# Reading an antibody interface on ComFB

The target is the late competence development protein ComFB from Thiorhodococcus, possibly a single domain of it: MPSNIGNYYERLVMECIREAIETDKAPDEAAYIEDLACVALNNLPPRYIRHSIDLASHLSDEEQDRMQRQVNEAVEKARMTIQRRSEDRDQNLD

The starting binder is an antibody Fv with a heavy chain (HC) and a light chain (LC): VH: QVQLVQSGAEVKKPGASVKVSCKASGYTFTEYYMTWVRQAPGQGLEWMGWIDPEDGETNYAQRLQGRVTMTTDTSTSTAYMELRSLRSDDTAVYYCARNRPAHEKNSNDRLGPWGQGTLVTVSS VL: DIQMTQSPSSLSASVGDRVTITCRASQSIDSRLNWYQQKPGKAPKLLISAAFLLHSGVPSRFSGSGSGTDFTLTISSLQPDDFATYYCQQGYNYPLTFGQGTKLEIK

Folding the sequences together gives this model.
């Protein structure tokens, strides 16, 4: 992958995760944060851009709001998935 | 806006006590531990302990055990740190800082935001 | 107690330089390592938690990495506003402990 290309959702997901931690909705633990980001990104469509472009300045307010809602939903769904995995492991269910 | 505002500078003699206040705003005061950290002039940062504002549980640095008392008043969202039997090497800037959520298990203790600091000078 | 050792103790660099500060824990702290910036006469400011997570309002030129015992803070392109002392802190065990600090001077 060229170094000047990235998935714009990665930035939004990480900002959402940071906010979740700052508002006590997620623990500040690296392994948890990494798992949360992976699950969330796998539930979002790819949005690759060149890093030299400020995509936010080219999006309408409506597009920004829609992307933010998609990210919020993906992160919340990911939180629930990880919590369920943890509860199942603690109960030793199979 | 999360904000921590501390009481003003104090000058004390050896053997006296000091009580520093830290008024919190912009968040639910009882949901987060409050930590106290001090910094002697030209020195690094020293953790003093934390208090859980919800139930008053405390955890003090062992070298300060017996000399420090941390309390809160939830009706005013204010934390207090009292240090007794002051010595000249207690001269420092004392900071309050919001720590992790109190009910967050097995989580990283990290500090922010911080109060502006309170200089306590102990001199004979 | 977990001892935190920062390197270097001080350094000078020019605007635009890439700066790296290291922090070593005396035992594994997983990734429970936090970085703070402190300017003279001011309270510390949380920059990074969990080794890599940038906090609100922290410029993207700051980054953190590491796990276990060895951690780094990197400033990719030094700016005048970055003149400060930087501290690492382990959030793994009580007592919480800080590195001794790294004073960054801008040439």
């Amino acid at each position: 992958m060229p170094s000047n290309i990235g998935n714009y959702y990665e930035r939004l997901v990480m900002e959402c995760i940071r906010e979740a931690i700052e508002t006590d909705k997620a623990p500040d633990e690296a392994a948890y944060i990494e798992d949360l980001a992976c699950v969330a990104l796998n539930n979002l469509p790819p949005r690759y851009i060149r890093h030299s472009i400020d995509l936010a300045s080219h999006l309408s307010d409506e597009e920004q709001d829609r992307m933010q809602r998609q990210v919020n939903e993906a992160v919340e769904k990911a939180r629930m998935t990880i919590q369920r995995r943890s509860e199942d492991r603690d109960q030793n269910l199979d | 806006q999360v904000q921590l505002v501390q009481s003003g500078a104090e000058v004390k003699k050896p053997g006296a006590s000091v009580k520093v206040s830290c008024k919190a705003s912009g968040y639910t005061f009882t949901e987060y531990y409050m930590t106290w950290v001090r910094q002697a002039p030209g020195q690094g940062l020293e953790w003093m302990g934390w208090i859980d504002p919800e139930d008053g549980e405390t955890n003090y640095a062992q070298r300060l055990q017996g000399r420090v008392t941390m309390t809160t008043d939830t009706s005013t969202s204010t934390a207090y740190m009292e240090l007794r039997s002051l010595r000249s090497d207690d001269t420092a800037v004392y900071y309050c800082a919001r720590n992790r959520p109190a009910h967050e298990k097995n989580s990283n203790d990290r500090l922010g935001p911080w109060g502006q600091g309170t200089l306590v000078t102990v001199s004979s | 107690d977990i001892q935190m050792t920062q390197s270097p103790s001080s350094l000078s660099a020019s605007v635009g330089d890439r700066v790296t500060i290291t922090c070593r824990a005396s035992q594994s702290i997983d990734s429970r390592l936090n970085w703070y910036q402190q300017k003279p006469g001011k309270a510390p400011k949380l920059l990074i938690s969990a080794a890599f997570l940038l906090h609100s309002g922290v410029p993207s030129r700051f980054s953190g990495s590491g796990s276990g015992t060895d951690f780094t803070l990197t400033i990719s392109s030094l700016q005048p506003d970055d003149f400060a002392t930087y501290y690492c802190q382990q959030g793994y065990n009580y007592p919480l402990t800080f590195g001794q600090g790294t004073k960054l001077e801008i040439k």

The site centers on an acid-rich target loop, Asp24 through Glu29, flanked by helices carrying Met14, Arg18, Ile21 and Glu22 on one side and Ala30, Ile33 and Glu34 on the other. Binder residues are marked HC or LC and numbered sequentially along each chain, not by an antibody scheme. All structures here are computed, so every binding effect is a prediction rather than a measurement.

## The light chain's CDR-L1 and CDR-L2

Is mutating LC phenylalanine 52 to histidine and LC serine 56 to aspartate a downgrade from the starting design? Yes, a large predicted downgrade. In CDR-L2, LC Phe52 rests against target Ala30, Ile33 and Glu34, while LC Ser56 hydrogen-bonds to target Arg18 and Glu22. The variant cannot be placed reliably. A more polar ring and an acid beside target Glu22 could each be responsible.

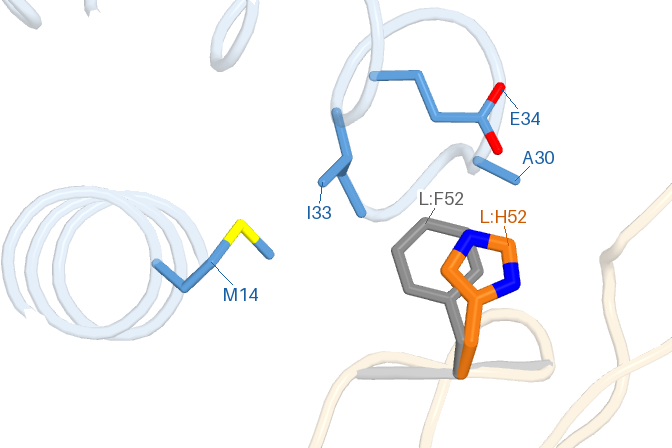
LC phenylalanine 52 to histidine, laid onto the earlier pose near target Ala30, Ile33 and Glu34, with the old side chain gray, the new one orange and target residues blue. Each close-up shows one of several predicted models, with close polar atoms joined by dashes; the text follows the consensus of the predictions, so the two can differ.

Is LC leucine 53 to glycine likely to gain or lose affinity? It is predicted to lose a great deal. LC Leu53 lies against target Arg18, and the variant has no dependable pose. Glycine removes that packing surface and may also loosen the loop.

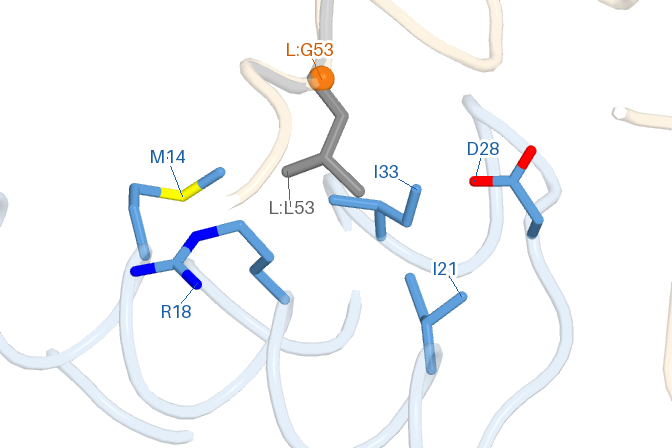
LC leucine 53 to glycine, laid onto the earlier pose near target Arg18, Ile21 and Ile33.

What affinity change is expected for LC arginine 32 to glycine? A large predicted decrease. LC Arg32, in CDR-L1, forms a salt bridge with target Glu29. The variant's placement is uncertain, but glycine cannot supply that charge pair, which suggests the bridge matters.

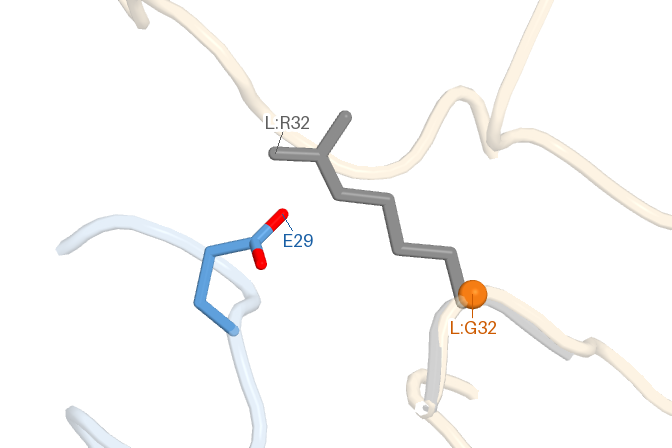
LC arginine 32 to glycine, laid onto the earlier pose beside target Glu29.

## Both chains around the acidic loop

Should HC glutamate 104 to lysine, with LC leucine 53 to phenylalanine, count as a downgrade? Yes, a predicted downgrade. HC Glu104, in CDR-H3, touches target Pro27 and sits near the like-charged target Asp24, so lysine looks reasonable. The bulkier LC Phe53, however, must fit where leucine meets target Arg18. With no trustworthy pose, the two effects cannot be separated.

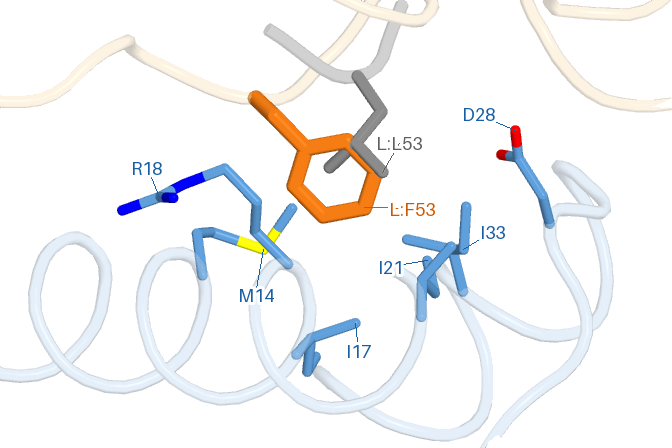
LC leucine 53 to phenylalanine, with target Met14, Arg18, Ile21 and Ile33.

Does HC tyrosine 32 to arginine stand to gain or lose affinity? It is predicted to gain. In CDR-H1, the tyrosine only grazes target Glu22, Thr23 and Asp24, whereas arginine makes a salt bridge with Asp24. That pairing apparently outweighs the loss of HC His103's hydrogen bond and packing with target Asp24, and of HC Asn108's packing with target Asp28. This variant becomes the running best.

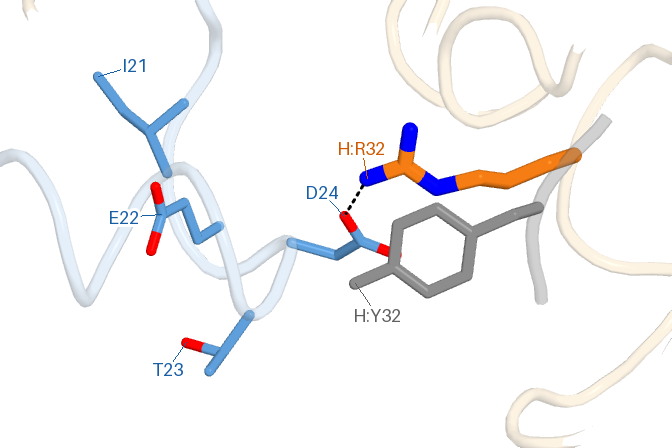
HC tyrosine 32 to arginine, with target Glu22, Thr23 and Asp24.

What should we expect from HC proline 101 to lysine together with LC arginine 32 to glutamate? A large drop in predicted affinity. HC Pro101 sits against target Asp24 and may help shape CDR-H3, while LC Glu32 would face target Glu29 with the same charge. Either mutation could hurt, and the model settles on no convincing pose.

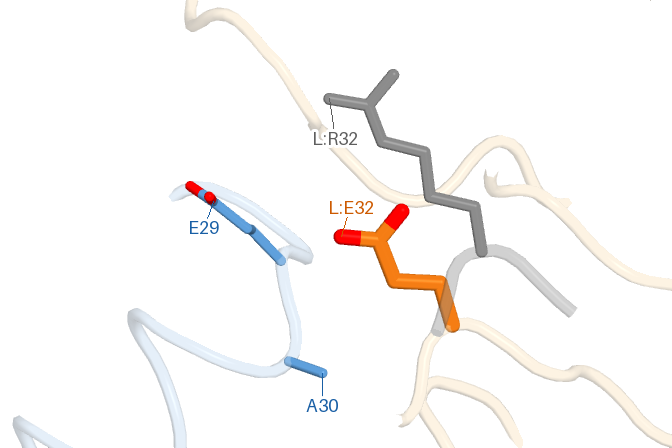
LC arginine 32 to glutamate, with target Glu29 and Ala30.

Is HC glutamate 104 to tyrosine a downgrade from the running best? No, it is predicted to be a lateral move. Tyrosine removes the charge conflict with target Asp24, hydrogen-bonds to the backbone of Asp24 and Ala26, and packs against both and Pro27. HC Asn108 regains its packing, but HC Ser107 loses a hydrogen bond to target Glu29 and LC Ala50 loses contact with target Asp28. These shifts may cancel, and the mutation is not kept at this step.

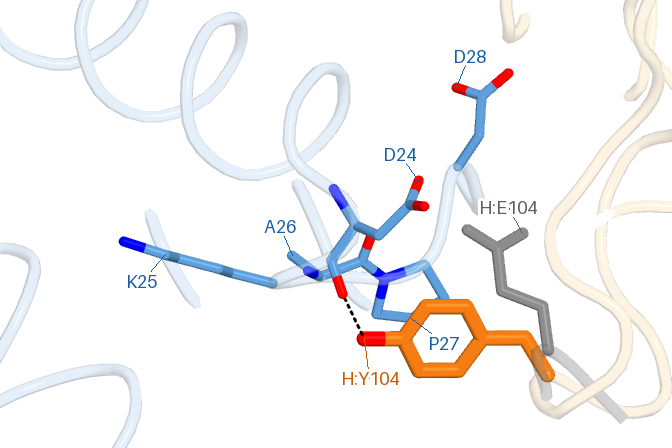
HC glutamate 104 to tyrosine, with target Asp24 through Asp28.

Would pairing HC histidine 103 to lysine with HC glutamate 104 to tyrosine gain or lose affinity? The prediction is a gain. Where histidine now only brushes target Asp24, lysine packs against it and hydrogen-bonds to its backbone. HC Tyr104 repeats its contacts and adds a bond to the backbone of target Lys25, with the same losses at HC Ser107 and LC Ala50.

Since tyrosine alone makes little difference, lysine appears to tip the balance, though it may need that neighbor. Both mutations enter the running best.

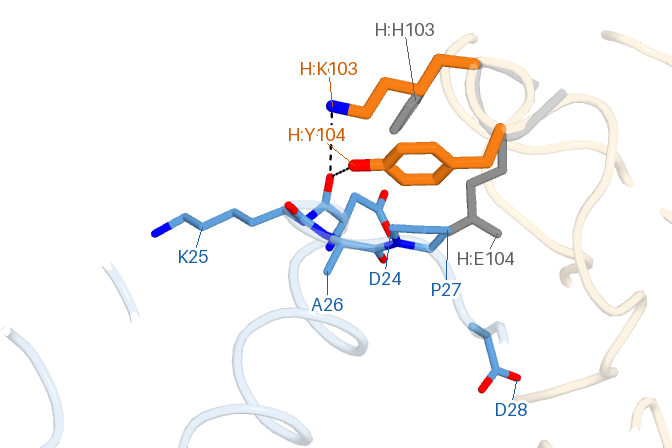
HC histidine 103 to lysine and HC glutamate 104 to tyrosine, with target Asp24 through Asp28.

## The light chain and the flanking helices

How is affinity expected to change with LC arginine 32 to asparagine and LC leucine 53 to phenylalanine? It is predicted to fall sharply. LC Leu53 makes only light contact in the running best, and phenylalanine packs more broadly, against target Met14, Ile17, Arg18, Ile21 and Ile33. Yet LC Asn32 holds no lasting contact, and HC Asn108 loses its backbone hydrogen bond with target Glu29. Given the glycine result at LC position 32, the missing salt bridge is a likely cause, though phenylalanine may contribute.

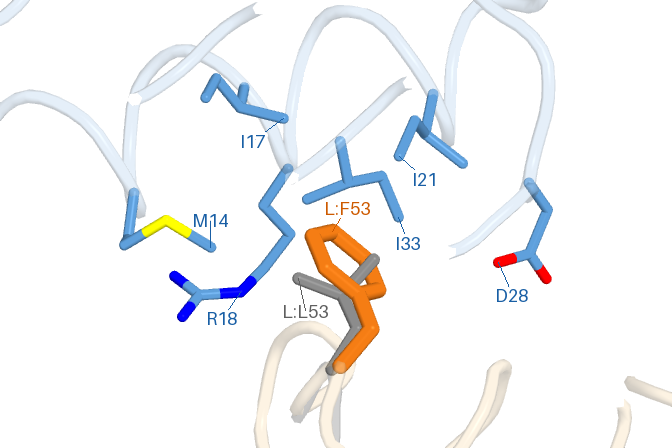
LC leucine 53 to phenylalanine, with target Met14, Ile17, Arg18, Ile21 and Ile33.

Does LC leucine 54 to methionine amount to a downgrade? No, the predicted move is essentially sideways. Both residues scarcely reach target Arg18, so the side chain probably matters little. LC Ser56 gains a hydrogen bond to target Arg18, while HC Arg110 loses packing with target Asp28. Leucine stays.

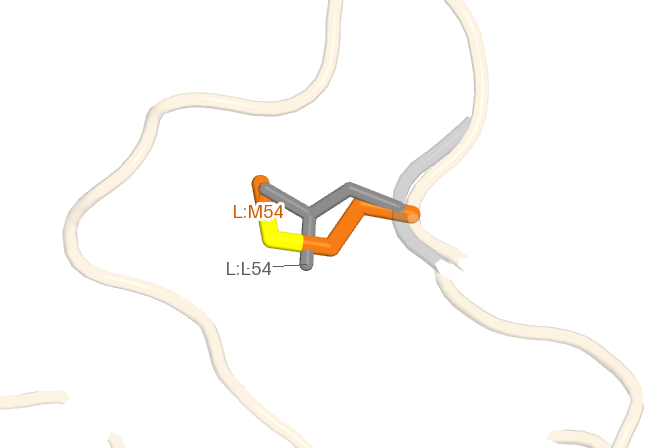
LC leucine 54 to methionine, with no target residue close enough to draw.

Is affinity likely to rise or fall with LC histidine 55 to arginine? It is predicted to rise. Histidine packs against target Glu22 and hydrogen-bonds to it. Arginine keeps the packing and forms salt bridges with both Glu22 and Asp28, its long, positive side chain apparently suiting the space between two acids. It joins the running best.

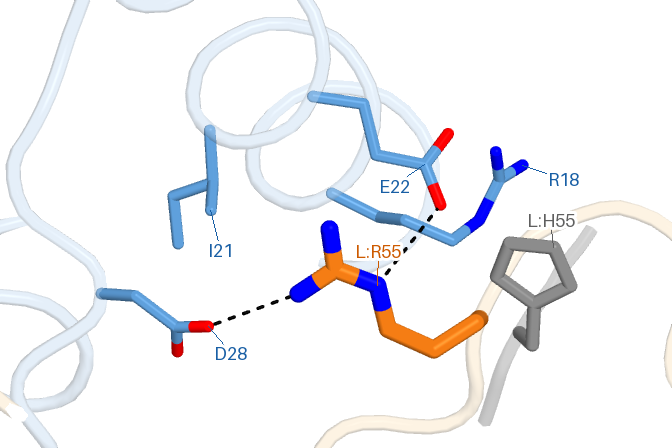
LC histidine 55 to arginine, with target Glu22 and Asp28.

## CDR-H3 and the neighboring light-chain surface

What is the expected effect of HC tyrosine 104 to aspartate plus HC serine 107 to aspartate? A decrease in predicted affinity. HC Asp104 gives up tyrosine's backbone bonds and only skims target Pro27. HC Asp107 trades serine's packing on target Glu29 for contact with Pro27 and a bond to the Asp28 backbone, but brings its charge close to that acid.

HC Asn108 and LC Ala50 gain contacts with target Asp28, while hydrogen bonds to target Glu29 and Glu22 disappear. Lost ring contacts and repulsion are both plausible causes.

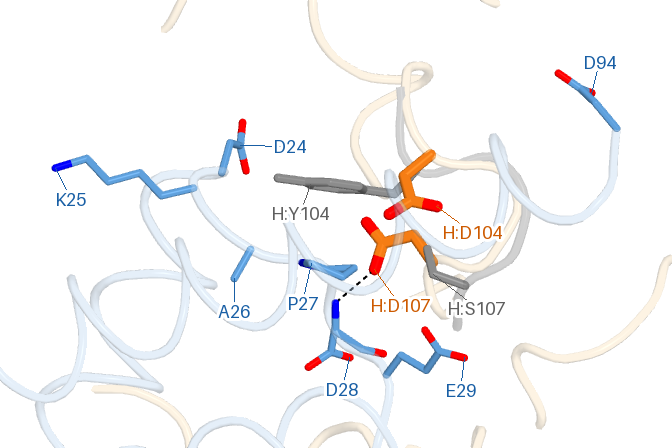
HC tyrosine 104 to aspartate and HC serine 107 to aspartate, with target Asp24 through Glu29.

Would LC arginine 55 to asparagine be a downgrade? Yes, it is predicted to be. Short, neutral asparagine loses both salt bridges and hardly reaches target Arg18 and Glu22. LC Leu53 and LC Ser56 also shed contacts, although HC Asn108 gains some with target Asp28. Together with histidine, this suggests that reach and positive charge both count here.

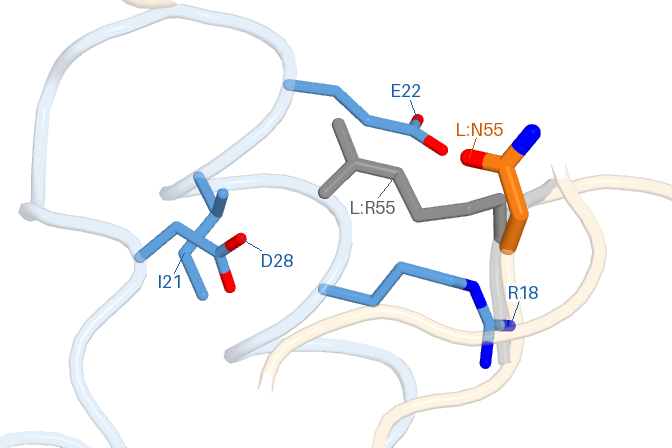
LC arginine 55 to asparagine, with target Arg18, Glu22 and Asp28.

Does HC alanine 102 to lysine gain or lose affinity? Likely neither; predicted affinity holds. Neither residue keeps a contact with the target, so positive charge seems to need a partner within reach. Alanine stays.

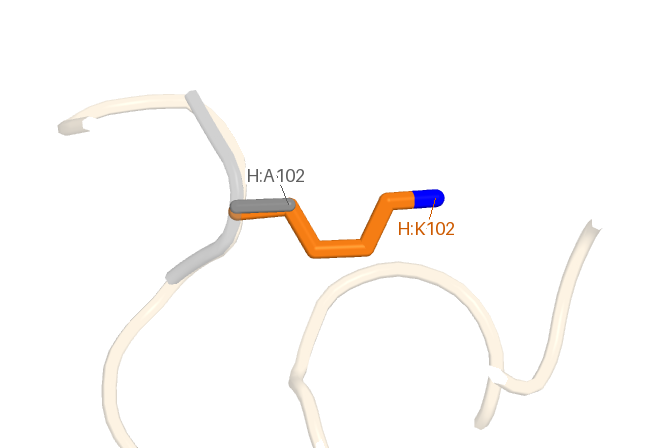
HC alanine 102 to lysine, with no target residue close enough to draw.

What change should follow from LC serine 31 to glutamine and LC serine 49 to glutamine? A large decrease in computed affinity. LC Gln31 turns a glancing contact with target Ala30 into packing. LC Gln49, in the framework, keeps serine's hydrogen bond to target Asp28 and packs there too, and HC Asn108 also gains contacts with that acid.

However, LC Arg55 loses its bridge to target Asp28, LC Phe52 leaves target Ala30, and LC Leu53 leaves target Ile21. The larger side chains may crowd out more useful neighbors, though neither can be blamed alone.

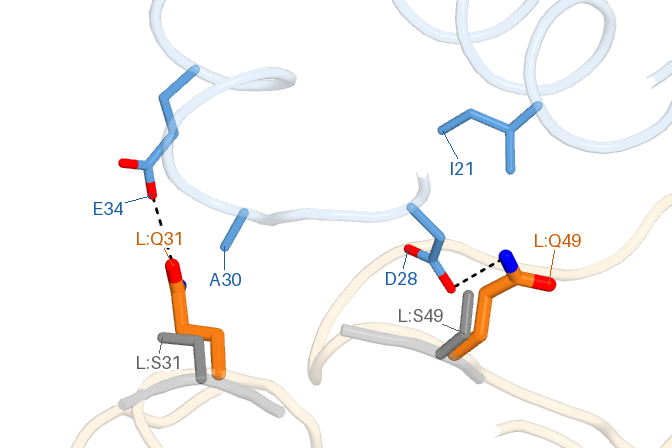
LC serine 31 to glutamine and LC serine 49 to glutamine, with target Ile21, Asp28, Ala30 and Glu34.

Is HC asparagine 106 to glutamine a downgrade? No, the prediction is about level. Both amides only graze target Glu29, and the extra length adds no contact. Asparagine stays.

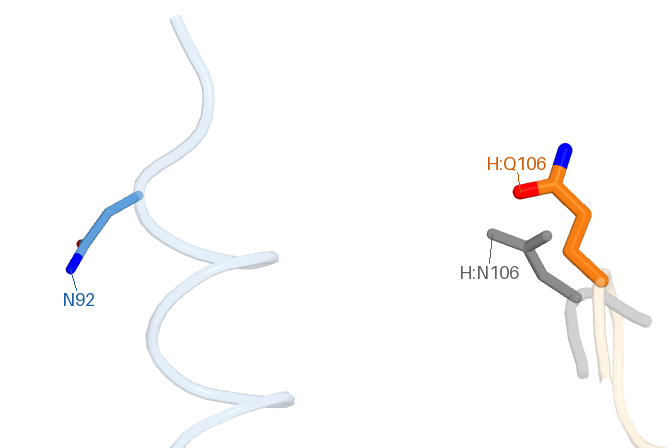
HC asparagine 106 to glutamine, with target Asn92.

Will HC lysine 103 to histidine, combined with LC leucine 53 to glutamate, gain or lose affinity? It is predicted to lose heavily. The modeled pose changes, and HC His103 has none of lysine's hold on target Asp24. LC Glu53 leaves leucine's place against target Arg18 and Ile21 to form a salt bridge with target Arg84. That bridge belongs to a different arrangement and apparently cannot make up for the original contacts.

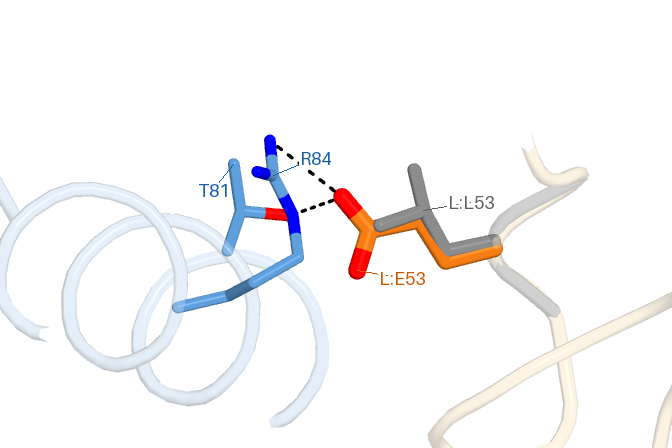
LC leucine 53 to glutamate, with the old binder laid onto the new pose near target Thr81 and Arg84.

What affinity change is expected for LC serine 56 to threonine? None to speak of in the prediction. Threonine keeps the hydrogen bonds to target Glu22 and bonds to target Arg18, where serine currently packs. The shared hydroxyl probably does much the same job, and serine stays.

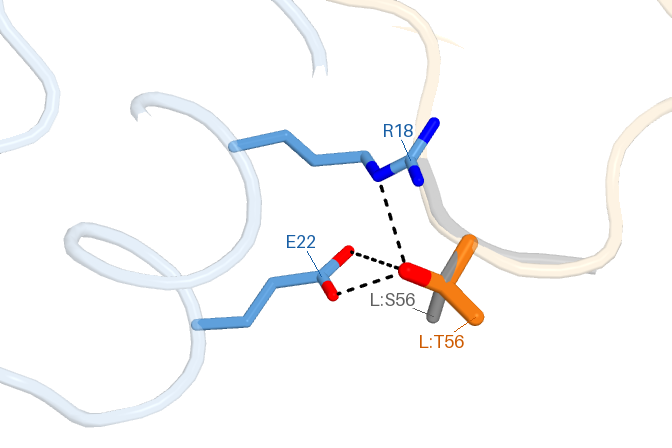
LC serine 56 to threonine, with target Arg18 and Glu22.

## The whole interface

The best design overall is: VH: QVQLVQSGAEVKKPGASVKVSCKASGYTFTERYMTWVRQAPGQGLEWMGWIDPEDGETNYAQRLQGRVTMTTDTSTSTAYMELRSLRSDDTAVYYCARNRPAKYKNSNDRLGPWGQGTLVTVSS VL: DIQMTQSPSSLSASVGDRVTITCRASQSIDSRLNWYQQKPGKAPKLLISAAFLLRSGVPSRFSGSGSGTDFTLTISSLQPDDFATYYCQQGYNYPLTFGQGTKLEIK

It carries HC tyrosine 32 to arginine, HC histidine 103 to lysine, HC glutamate 104 to tyrosine and LC histidine 55 to arginine. Its predicted binding is far better than that of the starting design, with moderate confidence in the modeled interface.

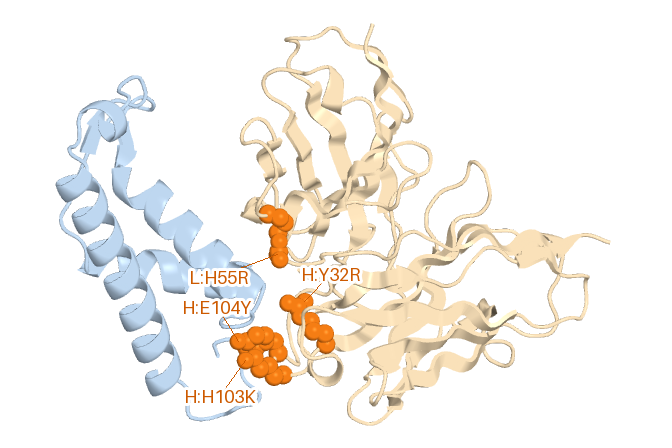
The final complex, with the target pale blue, the binder pale orange and the side chains that differ from the start as orange spheres.

The predictions favor arginines placed directly against the target's acids: HC Arg32 at Asp24, LC Arg32 at Glu29, and LC Arg55 between Glu22 and Asp28. HC Arg110 also bridges to target Asp28, though it is never varied. HC Lys103 and HC Tyr104 together grip the backbone of the target loop. Along the helices, the favored design keeps aromatic LC Phe52, medium-sized hydrophobic LC Leu53 and a small hydroxyl side chain at LC position 56.

The predictions disfavor stripping the charge from LC Arg32 or LC Arg55, or the side chain from LC Leu53. On the weaker evidence of paired mutations, they also argue against adding acids near the target's own and against enlarging LC Ser31 and LC Ser49 together. The swaps tried at HC positions 102 and 106 and LC position 54, which have little or no target contact, bring no predicted benefit.